# Nanobody recognition of an acyl carrier protein

The binder, a nanobody, covers an acidic surface on the acyl carrier protein of *Syntrophus aciditrophicus*. This surface runs along the first helix and through the following loop to nearby helical turns, with hydrophobic side chains scattered among the carboxylates.

Target sequence: MTLEEKIIEIIVDQLEVTAEECVPEASFINDLGADSLDLAELLLEMEDTFDVEISTEDLKKIRKIQDVIDYLKVRNVTWD

Starting binder: EVQLVESGGGLVKPGGSLRLSCAASGFRFKQYPMAWFRQAPGKEREFVSKIGVFGTTEYADSVKGRFTISRDNAKNSLYLQMNSLRAEDTAVYYCAREPDHRRGEEDIWGQGTLVTVSS

Computed backbone of the complex, before any changes:
């Protein structure tokens, strides 16, 4: 499974949405029905799963699925 | 209409094996995480196993190493391979689909298939 697929799978499980809704341009709050607590919990799950730390400053910049993908790729996170 | 139909239950001796199937219809199966739950007589329904949309699996501690969940998206089917069965595995087994909360969907369950593990 790819990094992108793992990210989408976590989002589907945490936000209880379908995989087809998880397009790169989907906003967590505006498109996927998350509130700010849901997003914070989702990003904590990403930290645990991918063994990264997301600074408070960077958390504020993460709004959509592509933002998570880009953040992890810059940090050379892989999933396989 | 959305349906989940379980099959493959039966009577088996301790140490035996069974393979459960769940046929799904009326929805886009591959878009949803799927799960197995079970309920023994007089007990609450308990989690057995879950499989994500891209195949990540989870298992209850009581079944790890003995049970294997799988899905075949081309056949709209969910499976549970049960090995090294024990009397404590006796239960009605239910297939379940996780809801899409944006659509206001309800939890969807099958009718269940009985597994009896007895000498």
């Amino acid at each position: 499974m790819t990094l992108e697929e793992k990210i989408i799978e976590i989002i589907v499980d945490q936000l209880e949405v379908t995989a087809e809704e998880c397009v790169p341009e989907a906003s967590f709050i505006n498109d996927l029905g998350a509130d700010s607590l849901d997003l914070a919990e989702l990003l904590l799950e990403m930290e645990d799963t991918f063994d990264v730390e997301i600074s408070t400053e960077d958390l504020k910049k993460i709004r959509k699925i592509q933002d998570v993908i880009d953040y992890l790729k810059v940090r050379n996170v892989t999933w396989d | 209409e959305v349906q989940l139909v379980e099959s493959g239950g039966g009577l088996v001796k301790p140490g035996g094996s069974l393979r459960l199937s769940c046929a799904a219809s009326g929805f886009r199966f591959k878009q949803y995480p799927m799960a197995w739950f079970r309920q023994a007589p007089g007990k609450e329904r308990e989690f057995v196993s879950k499989i994500g949309v891209f195949g990540t699996t989870e298992y209850a501690d009581s079944v790890k190493g003995r049970f294997t969940i799988s899905r075949d998206n081309a056949k709209n089917s969910l499976y549970l391979q049960m090995n090294s069965l024990r009397a404590e595995d006796t239960a009605v087994y239910y297939c379940a689909r996780e809801p899409d909360h944006r659509r206001g969907e309800e939890d969807i369950w099958g009718q269940g298939t009985l597994v009896t593990v007895s000498s």

All structures and binding outcomes here are computer predictions, not measurements. Residues are numbered sequentially along each chain, without an antibody scheme. Each variant is compared with the parent sequence, meaning the best design up to that point.

## H101→N

Binder H101, in CDR3, rests against target E16 and hydrogen-bonds to it, including backbone to backbone. With asparagine, computed binding goes down. The pose shifts and N101 finds no lasting contact, perhaps because the smaller side chain anchors the loop less well.

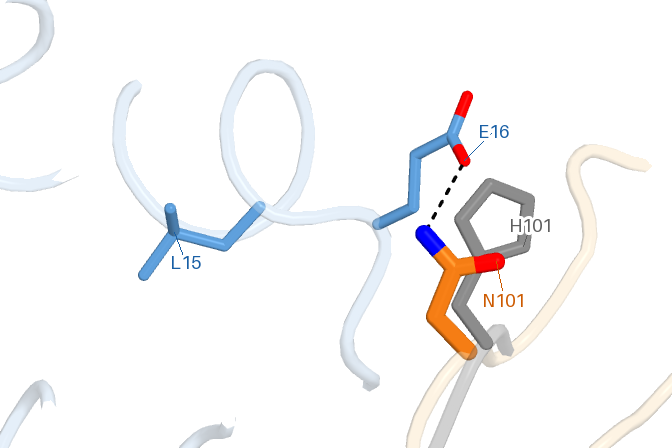
H101→N beside target L15 and E16, with the old side chain gray, the new one orange and target residues blue. Only one of the repeated predictions is pictured each time, with dashes for its possible hydrogen bonds; the text counts only contacts that most of the models share.

## H101→R

Arginine replaces the same histidine facing target E16. The modelled interface improves, and the change is carried forward. R101 retains the packing and backbone pairing, though not the other hydrogen bond. Its positive charge plausibly suits the acidic surroundings.

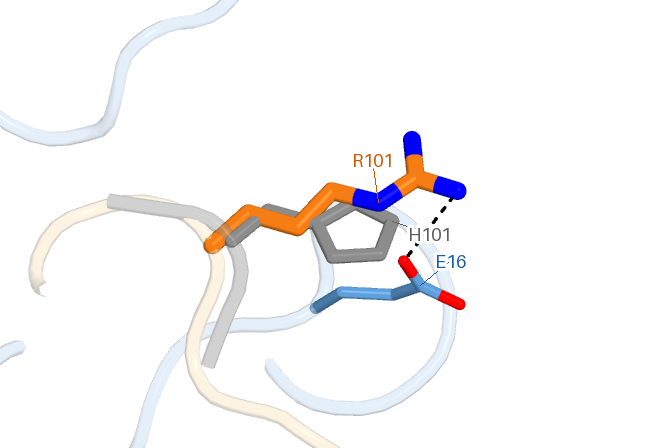
H101→R beside target E16.

## P99→H

Binder P99, which grazes target E16, becomes histidine. This variant is inferior by the score. H99 hydrogen-bonds to E16, but binder R101 stops packing there, so the new bond may cost a more useful contact.

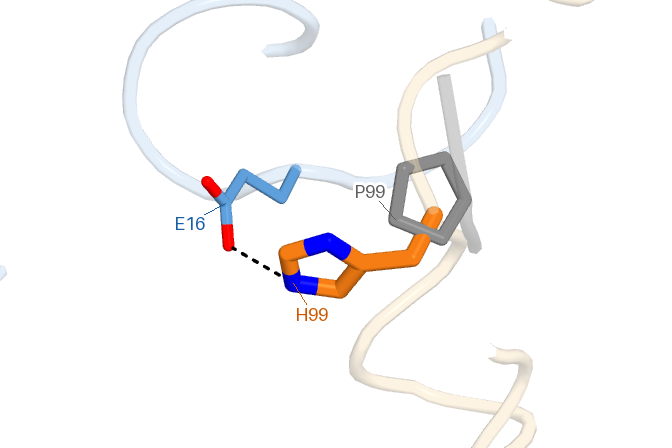
P99→H beside target E16.

## D107→M

Binder D107 in CDR3 has no persistent target contact. With methionine, computed binding goes up, and M107 joins the parent sequence. It too lacks a steady partner, although binder D100 gains a hydrogen bond to the backbone of target T18. Removing a negative charge may ease long-range repulsion.

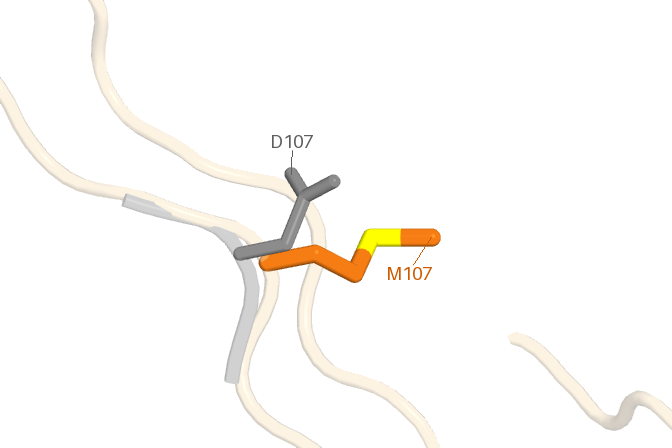
D107→M, with no target residue near enough to draw.

## P33→A

Alanine replaces binder P33, which sits against target V12. The modelled interaction gets much weaker. A33 loses V12 and only brushes target D13, suggesting that the proline ring supplies important hydrophobic contact and may also shape CDR1.

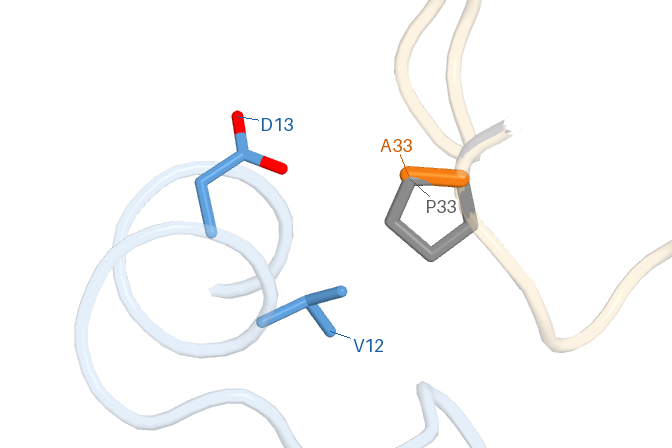
P33→A beside target V12 and D13.

## G55→K + R102→Q

The backbone of binder G55 hydrogen-bonds to target E9, while binder R102 lies against target E21, L32 and G33 and bonds to the backbone of D31. With lysine and glutamine in their places, computed binding falls sharply. No reliable pose emerges. Lost glycine flexibility or lost arginine contacts could be responsible.

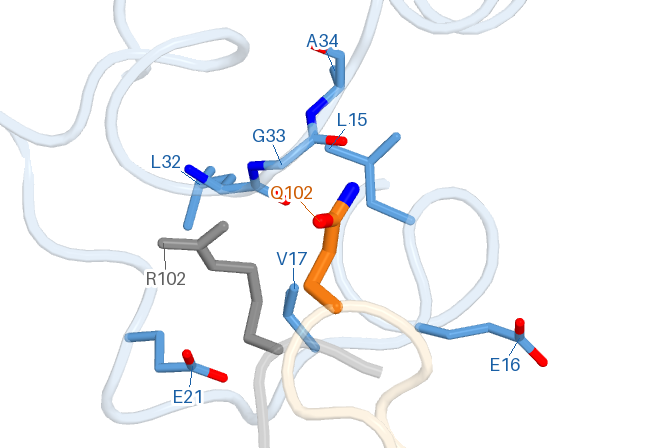
R102→Q laid onto the parent pose, near target E21, L32 and G33.

## G52→H + D100→K

Binder G52, which scarcely reaches target E9, becomes histidine. Lysine replaces binder D100, which contacts target V17 and hydrogen-bonds to T18 while lying near the like-charged E21. The variant is far inferior by the score. Its placement is uncertain, and the two effects cannot be separated.

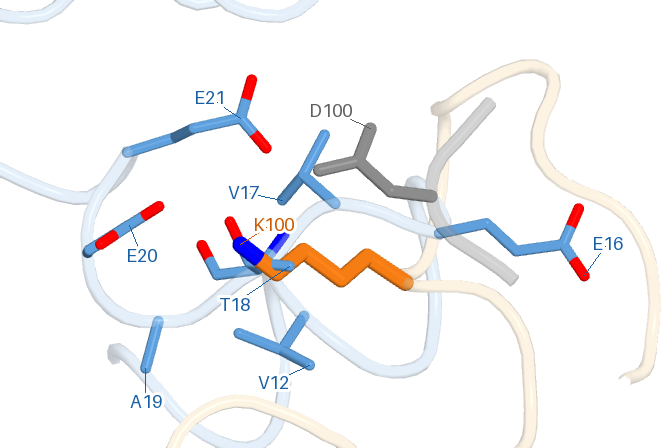
D100→K laid onto the parent pose, near target V17, T18 and E21.

## D100→G

Glycine removes the binder side chain that meets target V17 and T18. The modelled interface deteriorates greatly, leaving no dependable pose. Lost contacts and a looser loop probably outweigh any relief from repulsion by target E21.

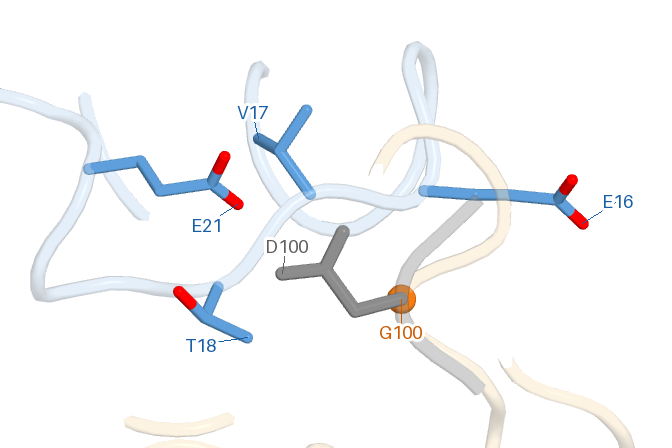
D100→G near target V17, T18 and E21.

## G52→K

Lysine replaces binder G52, at the fringe of target E9. Computed binding drops steeply, and the binder cannot be placed with confidence. The charge should suit this surface, so crowding or backbone strain in CDR2 is a likelier cause.

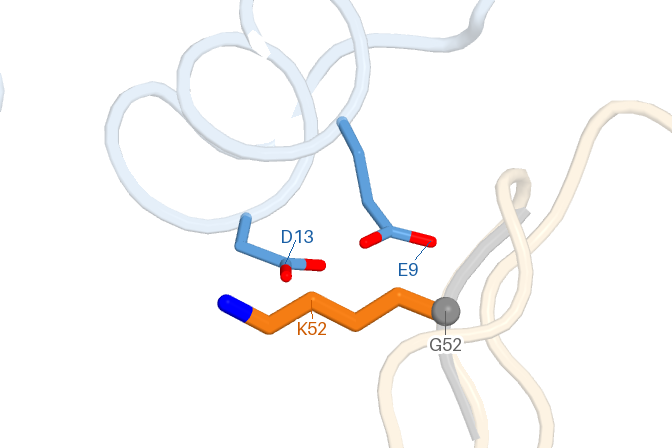
G52→K laid onto the parent pose, near target E9 and D13.

## R28→H + G52→R

Binder R28, salt-bridged to target E20, becomes histidine, and binder G52, beside target E9, becomes arginine. The modelled interaction gets weaker. R52 lies against target E9 and forms a salt bridge with D13, but approaches the positive K6. H28 hardly reaches E20, and binder V53 loses its backbone bond to E9 and its contact with target A19. The new bridge apparently cannot repay these costs.

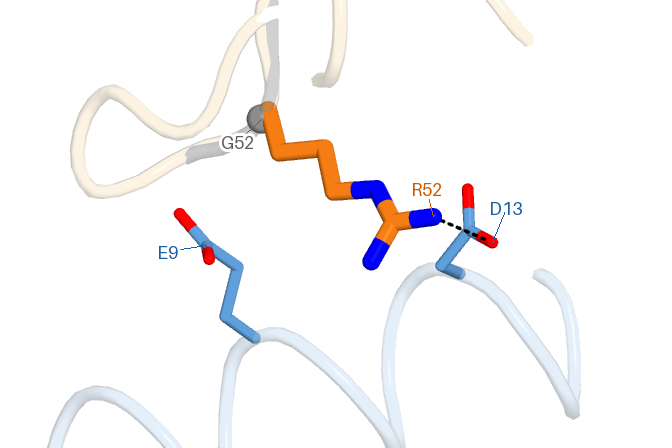
G52→R beside target E9 and D13.

## D100→S

Serine shortens binder D100 where it meets target V17 and T18. Computed binding goes down markedly. S100 hydrogen-bonds to target E21 but gives up both earlier partners, and binder Q31 also leaves T18. Serine may be too small for the site.

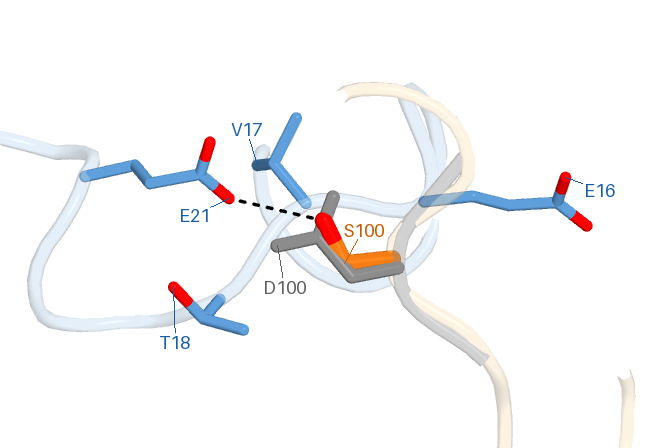
D100→S near target V17, T18 and E21.

## Q31→D + D100→N

Binder Q31 contacts target T18 and E20 and pairs backbones with A19. It becomes aspartate, while binder D100, against target V17 and T18, becomes asparagine. Computed binding is essentially unchanged, and neither change is kept. D31 maintains the backbone pairing, and N100 preserves the packing and hydrogen-bonds to target E21. Shape may matter more than charge at position 100, although the two changes could offset each other.

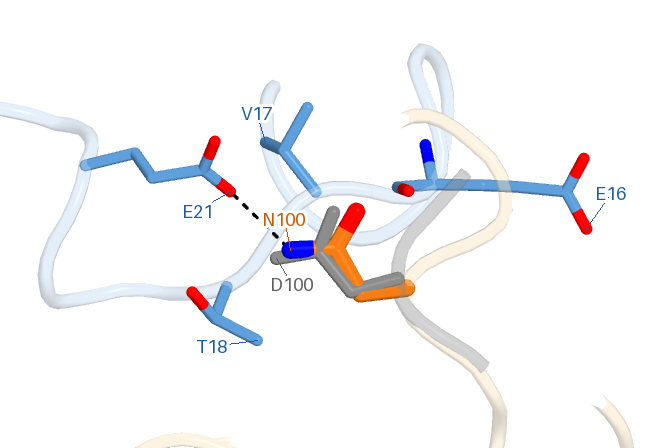
D100→N near target V17, T18 and E21.

## F54→R

Binder F54 spreads across target M1, E5, I8 and E9. With arginine there, the modelled interface deteriorates severely and no trustworthy pose remains. Despite its glutamates, this patch seems to favor an aromatic ring over a countercharge.

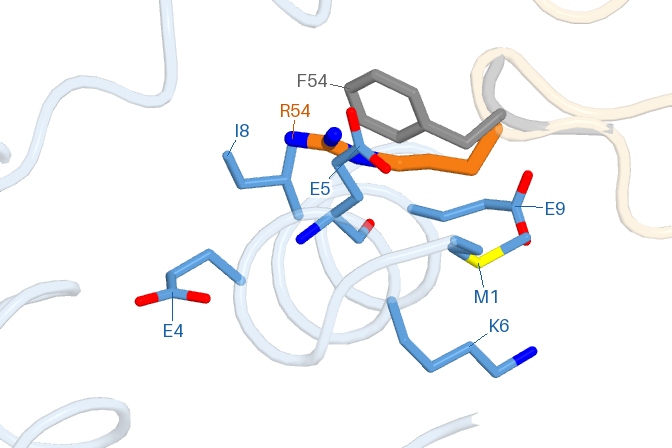
F54→R laid onto the parent pose, near target M1, E5, I8 and E9.

## D100→Y

Tyrosine takes the place of binder D100 against target V17 and T18. The result is far inferior by the score, with no well-defined pose. The ring is probably too bulky for this spot.

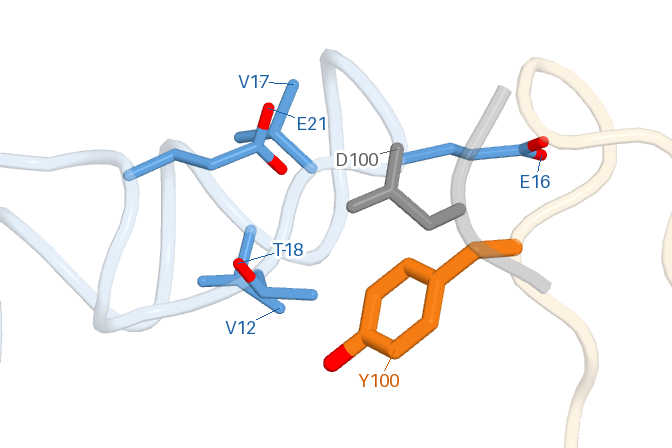
D100→Y near target V17, T18 and E21.

## G52→D + R102→L

Aspartate replaces binder G52 near target E9, and leucine replaces binder R102 against target E21, L32 and G33. The modelled interaction gets far weaker, and the pose is unresolved. Both changes make the binder more negative, which may hurt here, but neither is tested alone.

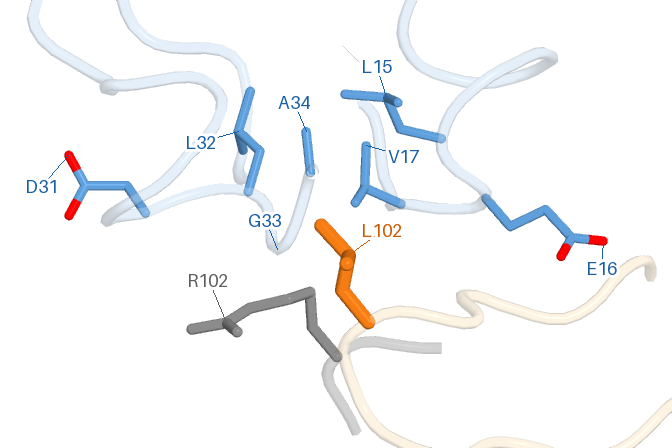
R102→L laid onto the parent pose, near target D31, L32 and G33.

## Q31→D + Y32→L

Binder Q31, along target T18, A19 and E20, becomes aspartate, and binder Y32, on T18, becomes leucine. The modelled interface improves, and both changes enter the parent sequence. L32 still covers T18, while D31 keeps the backbone pairing and fits against A19 and E20 despite the latter's like charge.

In CDR3, binder P99 now presses on target E16 and binder R101 bonds to the backbone of target G33, while binder D100 loses contacts with target V17 and T18. A small resettling of the loops may explain the gain, which belongs to the pair.

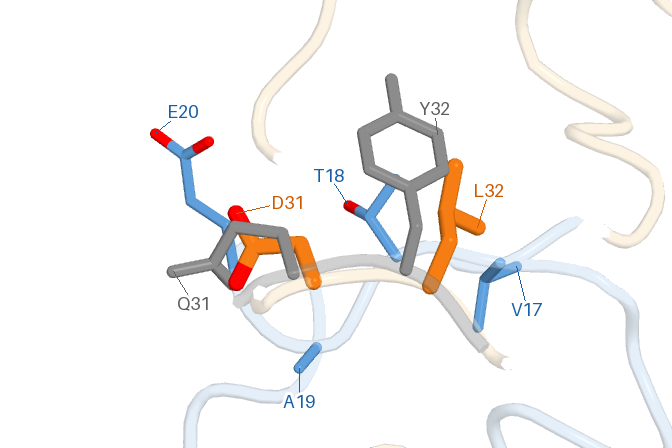
Q31→D + Y32→L beside target T18, A19 and E20.

## L32→Q + P99→K

Binder L32 and P99, resting on target T18 and E16 respectively, become glutamine and lysine. Computed binding goes down a long way. Both contacts survive and K99 adds a salt bridge to E16, so the contacts do not explain the decline. Losing proline's rigidity may contribute.

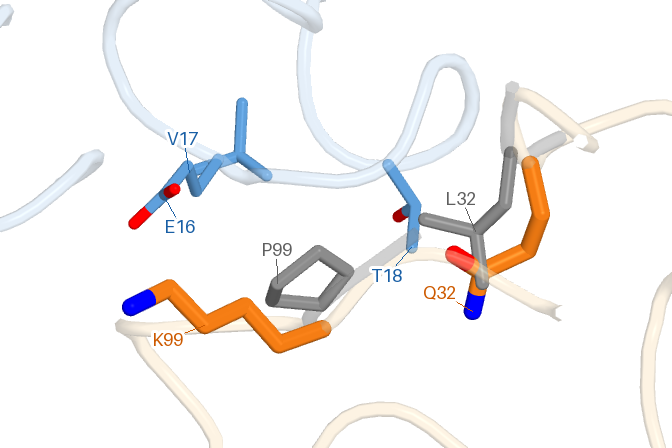
L32→Q + P99→K beside target E16, V17 and T18.

## R101→N

In the parent sequence, binder R101 engages target E16, bonds to the backbone of G33 and forms a salt bridge with D38. The asparagine variant is inferior by the score. N101 hydrogen-bonds to target E16 and the backbone of L15 but loses G33 and D38, suggesting that local bonds cannot replace arginine's reach and charge.

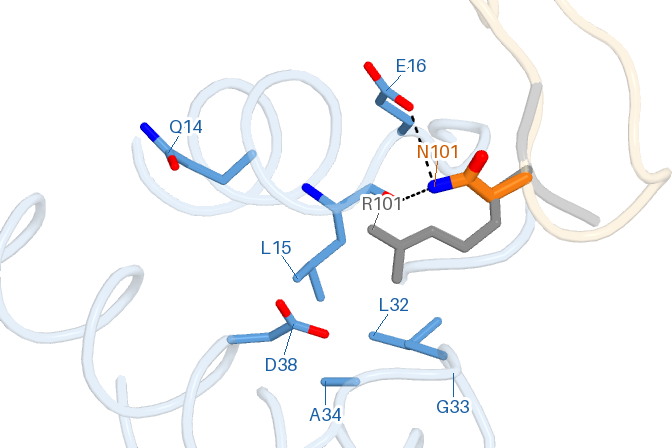
R101→N near target L15, E16, G33 and D38.

## K50→R

Arginine replaces binder K50, which forms a salt bridge with target D13. The modelled interaction stays about level, so lysine is retained. R50 makes the same bridge, and either cation seems adequate.

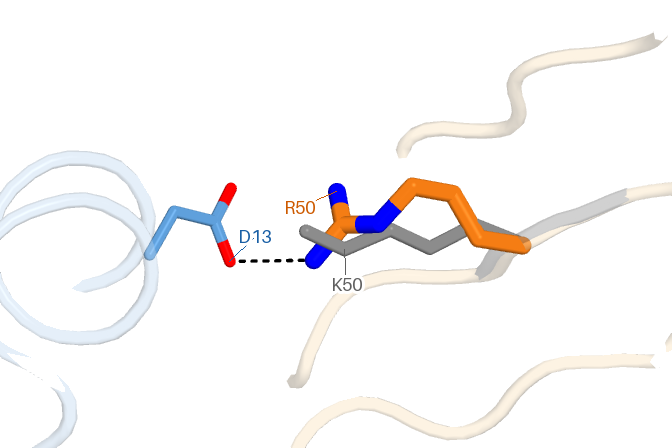
K50→R beside target D13.

## The resulting design

The best design carries Q31→D + Y32→L + H101→R + D107→M, and its computed binding is far stronger than that of the starting binder. Its interface is predicted with confidence.

Final binder: EVQLVESGGGLVKPGGSLRLSCAASGFRFKDLPMAWFRQAPGKEREFVSKIGVFGTTEYADSVKGRFTISRDNAKNSLYLQMNSLRAEDTAVYYCAREPDRRRGEEMIWGQGTLVTVSS

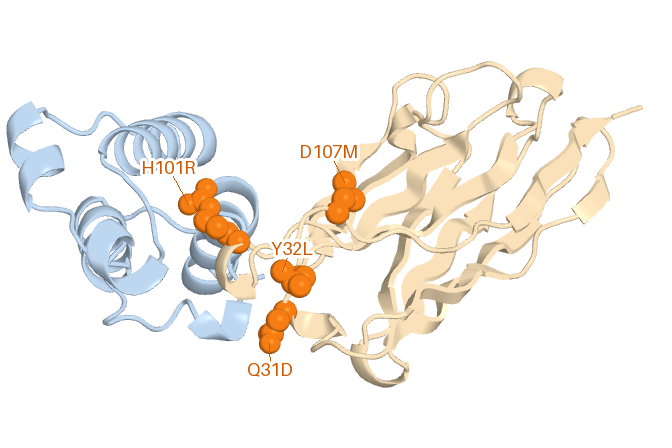
The final complex, with the target pale blue, the binder pale orange and side chains that differ from the start as orange spheres.

## What this target wants from a binder

The predictions favor hydrophobic anchors surrounded by well-placed positive charges. Binder F54 covers target M1 and I8, while binder P33 and V53 meet target V12. Binder R28, K50, R101 and R102 pair with target E20, D13, D38 and E21 respectively. Backbone hydrogen bonds tie CDR2 to target E9, binder D31 to target A19, and binder R101 to target E16.

Within the binder, the predictions also favor glycine at 52, proline at 99, aspartate at 31 together with leucine at 32, and methionine over aspartate at 107. Position 100 suits aspartate, or possibly the similarly shaped asparagine.

The changes to avoid are those that remove the rings at 33 or 54, add a side chain at 52, or make position 100 distinctly smaller or larger. Even on this acidic surface, an extra salt bridge does not guarantee stronger predicted binding.